Target, D,D-heptose 1,7-bisphosphate phosphatase from Helicobacteraceae: MLKKALFLDRDGVLNIDTGYLYEPKDWRFMPGIFEVLRWFKERDFLLLLVTNQSGIHRGYYTMSDFIEVSLFMQRELKRELGFGLDQIYFCPHTPKEECSCRKPLSGMILQGIKEFDLSASDSWLLGDKSSDIKAAKGAGIGHSVLLSALEEEGEKPTFRVDSLSCLSQILQNHS

Starting minibinder: MSKLDAEGGFSEESIKKAAKKIRELLIEEHKVDKEDFRIGLNMFLEFLKMTGAEEYLKLFEKLKAEMEAQ

Predicted starting complex, target first:
Amino acid sequence: MLKKALFLDRDGVLNIDTGYLYEPKDWRFMPGIFEVLRWFKERDFLLLLVTNQSGIHRGYYTMSDFIEVSLFMQRELKRELGFGLDQIYFCPHTPKEECSCRKPLSGMILQGIKEFDLSASDSWLLGDKSSDIKAAKGAGIGHSVLLSALEEEGEKPTFRVDSLSCLSQILQNHS
Amino acid sequence: MSKLDAEGGFSEESIKKAAKKIRELLIEEHKVDKEDFRIGLNMFLEFLKMTGAEEYLKLFEKLKAEMEAQ
């Protein structure tokens, strides 16, 4: 039986986006994210982060800064929920560099599918930008959620919501 | 392309500093549980693959294999 996952973005989905966030003291979880994570975890989804982190290549923060804030995030998730994320995928490149990982390319999602032997069609992506939706569709992810008050031109998500509490209501009714 | 863009976190000096810091963070094992240690190590291994830092990559791949043997 193939596993399934929730792929999620970091900035603007898991944490409040402050622009190039790398310090634990600036970390704030998005309102409603814990309820969403619990819903998926209770249904045996793996929780996989897929995040563009161009600040690393730009030199705004180091790889060790990113790992440190990521481990802080894991501790806080475990304190709040009793569990953390199952894997963290990141792309340290700027748009100027050639790579396969920076969203809207699908490389990070494809890596998660391969690493955990996932059913892409049974998996979900939660993002706040059209590039997240495009990356999900390019990888064959069956359900995509755009967290945005604004209509995005381009790839059409399965659901568009303007808050994580609205997503929780959809999830309860979806099952 | 600016020198700042080309030399950011991918320079040899930056990789060396990050490798030392990651060993310090991960060796303090009583403060990082086993699963978070593995996730942190995996992130650093992926970074090393992207940079071509083969000596550091071999060292940290060996560390991963030792952890998985436990």

Every structure and outcome here is computed, and none rests on a binding measurement.

## Step 1: G8→R and M50→Q

The binder mutations G8→R and M50→Q are predicted to be damaging. In the binder's first loop, G8 lies lightly against the target's I56, H57 and G59, whereas arginine finds no lasting partner. On helix 2, Q50 keeps the methionine's contact with target P92. Binder G9 loses its backbone hydrogen bond to target I56, and binder F10 leaves target H57 and P92. This suggests a disturbed loop, though neither mutation is tested alone.

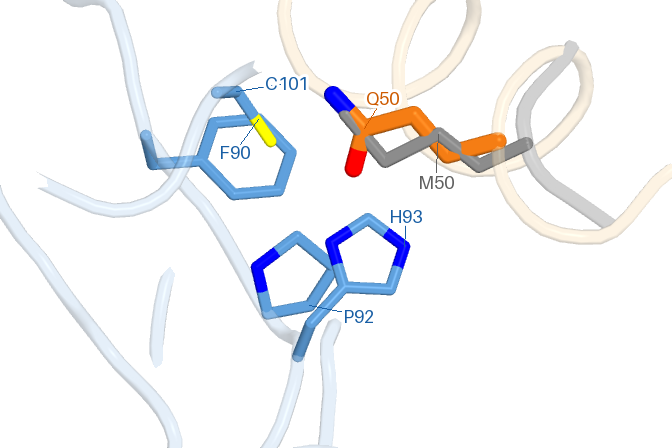
M50→Q near target F90, P92, H93 and C101, with the old side chain in gray, the new one in orange and target residues in blue. In every panel, a dashed line is a polar contact in that particular model; the description keeps to bonds found in a majority of the models.

## Step 2: D5→S

D5→S is predicted to be tolerated, with essentially no change. The binder's loop aspartate only grazes target H57 and E97, and serine still grazes H57. So peripheral a side chain probably contributes little. The starting design remains the best design so far.

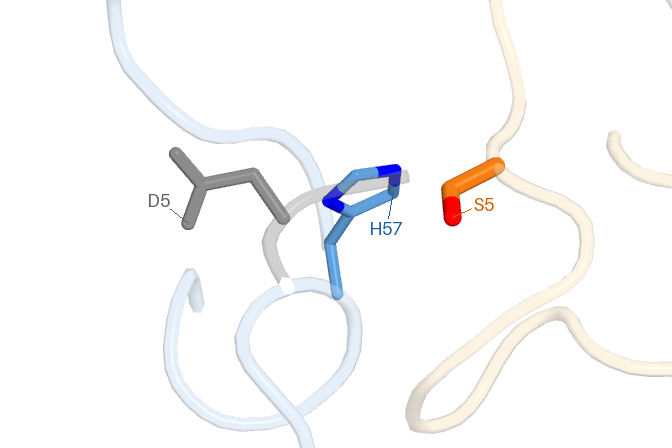
D5→S near target H57, with the old binder laid onto the new pose.

## Step 3: N42→K

With N42→K on binder helix 2, the prediction stays about level. Asparagine hardly reaches target Q87, while the longer lysine rests against it and forms a salt bridge with target E115. Binder E46 gains target F90, and binder M43 loses target S70. An exposed salt bridge may barely repay the cost of displacing water. The mutation is not kept.

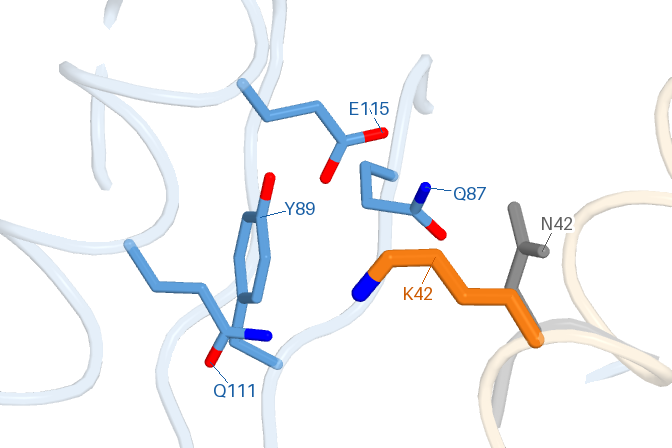
N42→K with target Q87, Y89, Q111 and E115.

## Step 4: E35→R

The design carrying E35→R is predicted to bind more tightly. On binder helix 2, the glutamate sits loosely near target K78 and D86. Arginine reverses the charge and forms a salt bridge with D86, so the likely benefit is that an acid near another acid gives way to a complementary pair. Binder V32 also gains target L71 and binder F47 gains target I56, although binder M43 loses target S70. This becomes the best design so far, and R35 is carried forward.

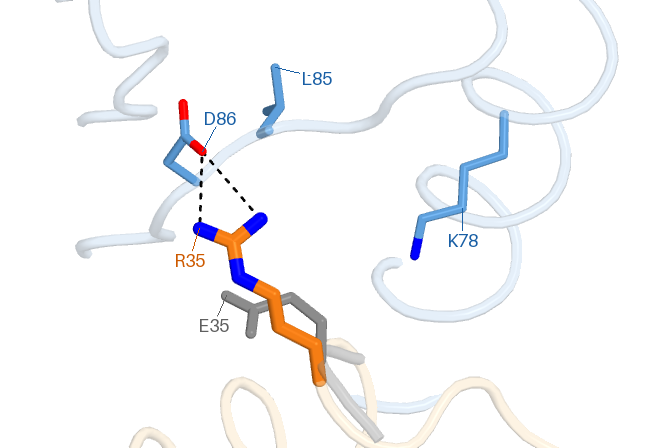
E35→R with target K78, L85 and D86.

## Step 5: I39→Q and E46→A

Together, I39→Q and E46→A on binder helix 2 come out far behind in the prediction. I39 lies against I88 on a target strand, but the polar glutamine only brushes target L71, Q74 and K78. Position 46 trades target F90 for Y89. The binder shifts, losing the hydrogen bond from its G9 to target I56 and the salt bridge from its D33 to target K78. Removing a hydrophobic anchor is a plausible cause, but the two mutations cannot be separated.

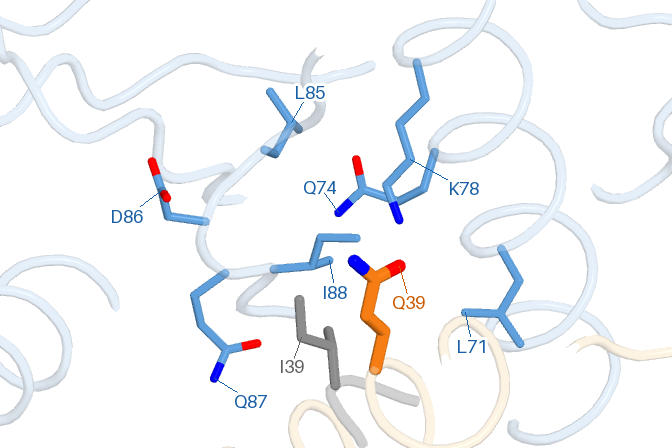
I39→Q with target L71, Q74, K78, L85, D86, Q87 and I88.

## Step 6: S14→N

The predicted effect of S14→N, on binder helix 1, is negative. Asparagine makes fuller contact with target T62 than serine does, and binder A18, L25 and M43 pick up target M63, L71 and S70, respectively. However, the G9 backbone bond to target I56 disappears, as do the contacts of binder K21 with target S64 and binder V32 with target L71. The local gain seems to be outweighed by these losses, and the mutation is set aside.

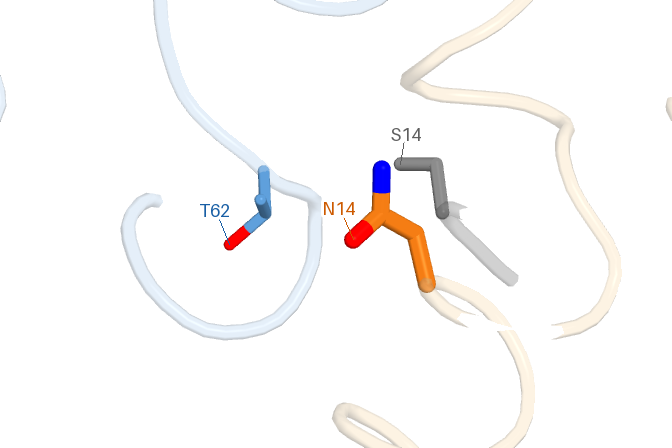
S14→N beside target T62.

## Step 7: E7→N and A18→G

E7→N with A18→G is expected to hurt. Binder loop position 7 skims target H57 with either side chain. On helix 1, A18 lightly touches target M63 and S64, and glycine retains only S64. Binder L25 takes over from V32 against target L71, and binder F47 loses target I56. The contacts at the mutated sites explain little, though glycine may make the helix less stable.

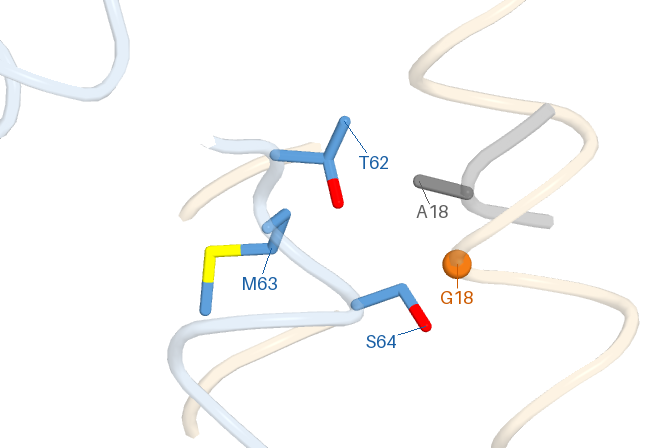
A18→G with target T62, M63 and S64.

## Step 8: F10→V

With F10→V, the design is predicted to bind more weakly. The phenylalanine in the binder's first loop spans target H57, P92 and H93, while valine reaches only H57. The neighboring G9 also loses its bond to target I56. A broad aromatic ring suits proline and histidine surfaces, and it probably helps hold the loop where its backbone can pair with the target.

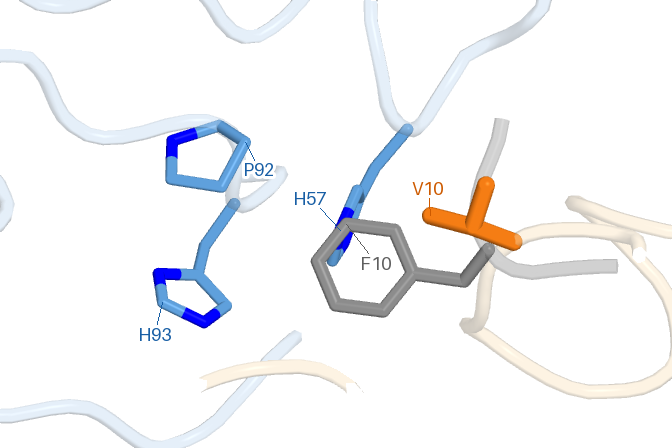
F10→V with target H57, P92 and H93.

## Step 9: F47→Y

F47→Y, on binder helix 2, is predicted to be strongly damaging. Phenylalanine sits among the target's hydrophobic I56, M63 and F90. Tyrosine keeps these and adds H57 and P92, but binder F10 loses P92 and G9 loses its bond to target I56. Binder R35 also ends up near the like charge of target K41. The added hydroxyl may crowd the place where the first loop docks, so touching more residues need not mean a better fit.

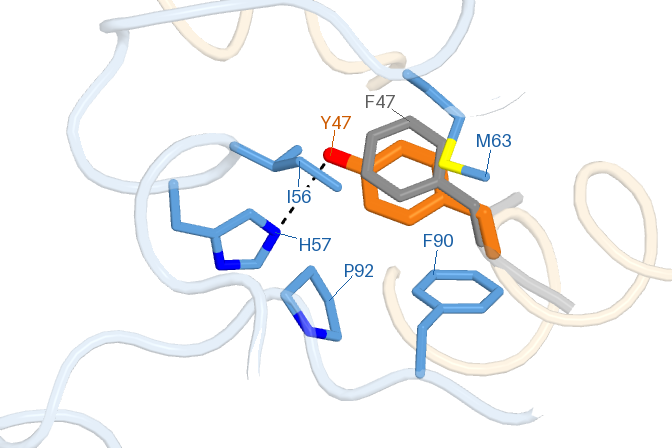
F47→Y with target I56, H57, M63, F90 and P92.

## Step 10: F10→K and D33→S

The binder loop mutations F10→K and D33→S have a large negative predicted effect. Lysine gives up the ring's packing against target H57, P92 and H93, merely grazing H57 and E97. Serine cannot replace the salt bridge from D33 to target K78. Binder D36 loses its own bridge to K78, and the G9 backbone bond goes too. Two separate attachment points suffer at once, which may explain why the drop is large.

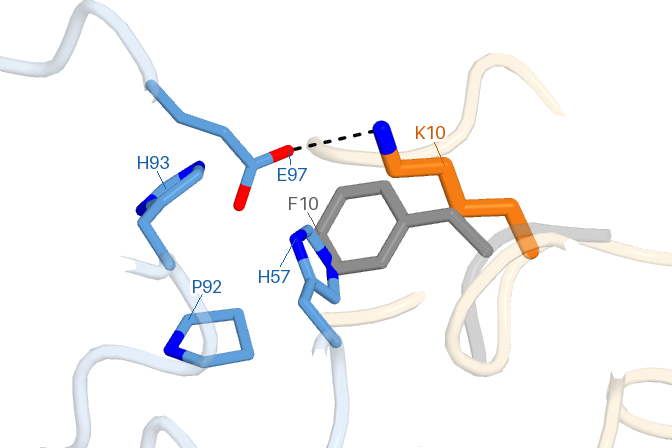
F10→K with target H57, P92, H93 and E97.

## Step 11: G8→A and I39→F

G8→A with I39→F falls far behind in the prediction. Beforehand, binder G8 lies lightly along the target stretch from I56 to G59, and binder I39 rests on target I88. Afterwards the binder cannot be placed reliably, so there are no new contacts to interpret. Alanine might restrict a turn that needs glycine, or phenylalanine might be too bulky beside the strand.

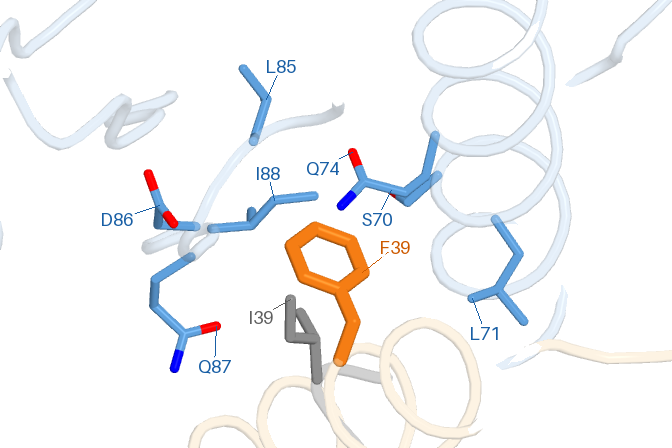
I39→F with target S70, L71, Q74, L85, D86, Q87 and I88.

## Step 12: D36→S and M43→V

On binder helix 2, D36→S and M43→V are expected to hurt badly. D36 hydrogen-bonds to target Q74 and pairs with K78, whereas serine only rests against Q74. M43 nestles among target F66, I67, I88 and F90, and valine trades I67 for M63. The G9 bond to target I56 is lost again. The missing polar links could be responsible, as could the short, branched valine, which is less adaptable than methionine and less suited to a helix.

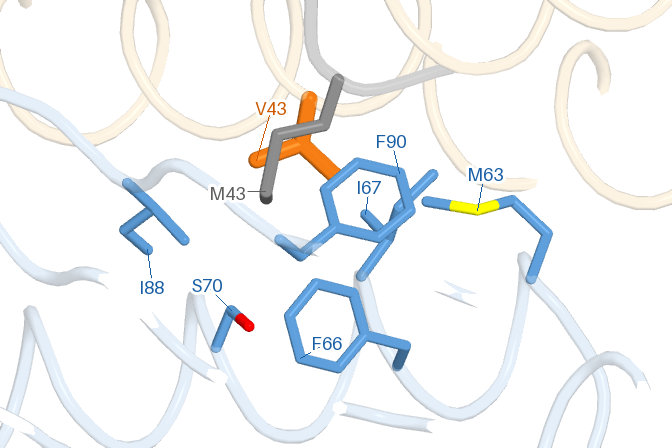
M43→V with target M63, F66, I67, S70, I88 and F90.

## Step 13: E7→S and G40→H

The pair E7→S and G40→H is predicted to be tolerated, without a clear gain. Binder position 7 still only skims target H57. On helix 2, G40 scarcely meets target I67, while histidine lies against I67, S70 and L71 and hydrogen-bonds to the L71 backbone. Binder F44 meanwhile loses target M63 and I67. There appears to be room at position 40, but gains and losses may cancel. Neither mutation is kept.

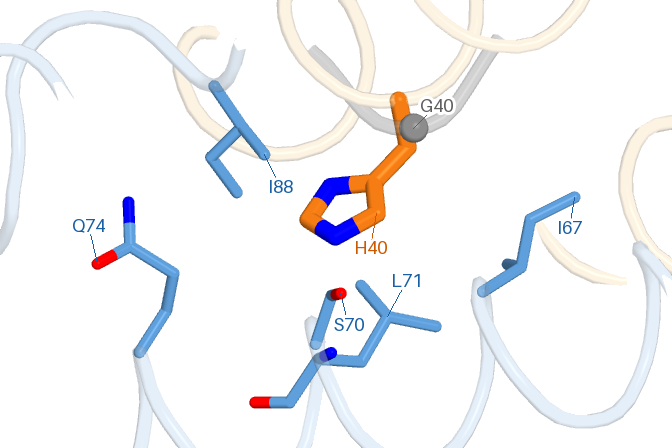
G40→H with target I67, S70, L71, Q74 and I88.

## Step 14: D33→E and F47→L

D33→E with F47→L is predicted to be very damaging. Binder D33 had paired with target K78, and binder F47 had sat against target I56, M63 and F90, but now no dependable arrangement of the complex emerges. Both mutations preserve the general chemistry, which suggests that length or shape matters at one or both positions.

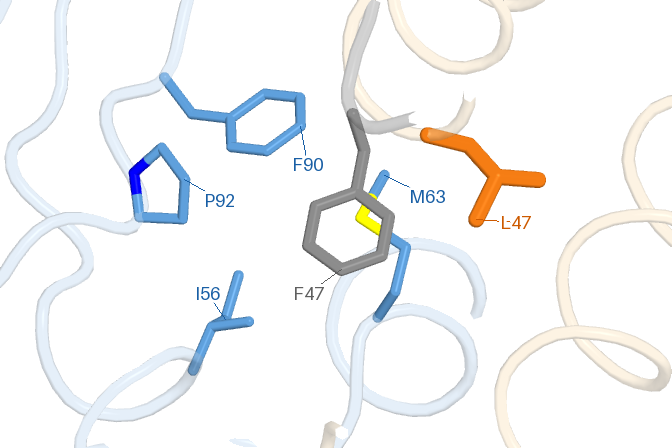
F47→L with target I56, M63, F90 and P92.

## Step 15: G9→S and D33→G

The design with G9→S and D33→G comes out behind in the prediction. Binder G9 makes backbone hydrogen bonds with target I56 and H57, while serine simply leans on H57. Glycine at binder position 33 has no persistent contact, so that salt bridge to target K78 is gone. The binder shifts, consistent with losing polar anchors in both loops, though their shares are unknown.

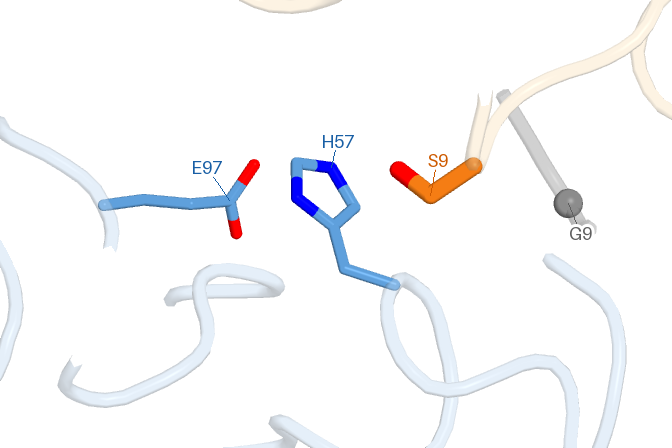
G9→S near target H57 and E97, with the old binder laid onto the new pose.

## Step 16: S14→N and G40→L

Combining S14→N with G40→L is predicted to be advantageous. Binder N14 again settles against target T62. Leucine covers I67, S70 and L71 on the target helix, which glycine left largely untouched. Binder K17 and A18 gain target S64 as K21 leaves it, and A18 gains target M63, while binder F44 loses M63 and F47 loses target I56.

Since S14→N alone came out behind on the same background in step 6, the improvement points to L40. It probably fills a mostly hydrophobic gap while also favoring the helix. Whether N14 helps alongside it is untested. Both mutations are kept.

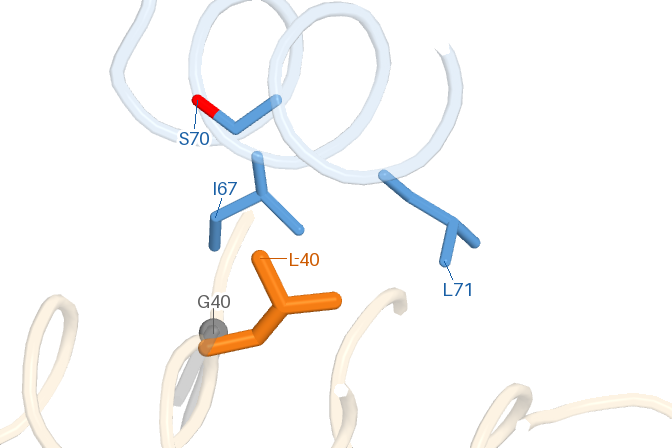
G40→L with target I67, S70 and L71.

## What the predictions favor

The best design overall carries S14→N, E35→R and G40→L. It comes out ahead of the start, and its interface is predicted with confidence.

Final sequence: MSKLDAEGGFSEENIKKAAKKIRELLIEEHKVDKRDFRILLNMFLEFLKMTGAEEYLKLFEKLKAEMEAQ

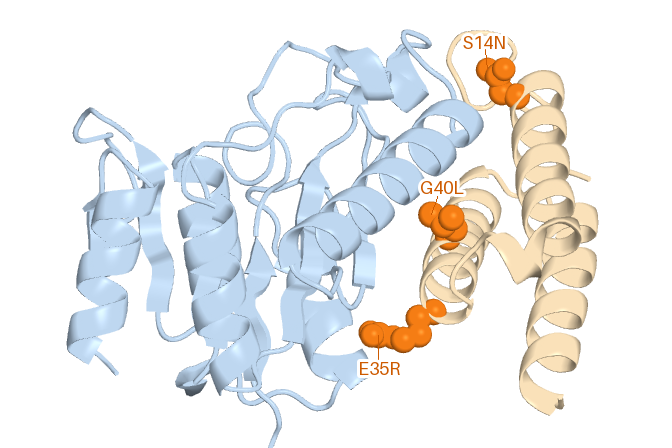
The final complex, with the target in pale blue, the binder in pale orange and the side chains that differ from the start as orange spheres.

The predictions favor a hydrophobic face on binder helix 2, with I39 against target I88, L40 over I67 and L71, a flexible M43 among F66, I67, I88 and F90, and phenylalanine at 47 beside M63. Helix 1 adds contacts along the target from T62 to L71.

On one side of this core, the favored binder loop keeps glycines at 8 and 9, with the G9 backbone bonded to target I56, and an aromatic F10 against target H57, P92 and H93. On the other, the target calls for matching charges, with binder D33 and D36 facing K78, D36 also bonding to Q74, and R35 facing D86.

The clearest things to avoid, by prediction, are a small side chain at binder position 10, tyrosine at 47 and an acid at 35. Loss of the G9 backbone bond accompanies many of the setbacks. The case for keeping G8, G9, D33, D36, I39 and M43 is less direct, because each was changed only alongside another mutation. Trimming position 5 or adding a salt bridge at 42 brings no predicted benefit.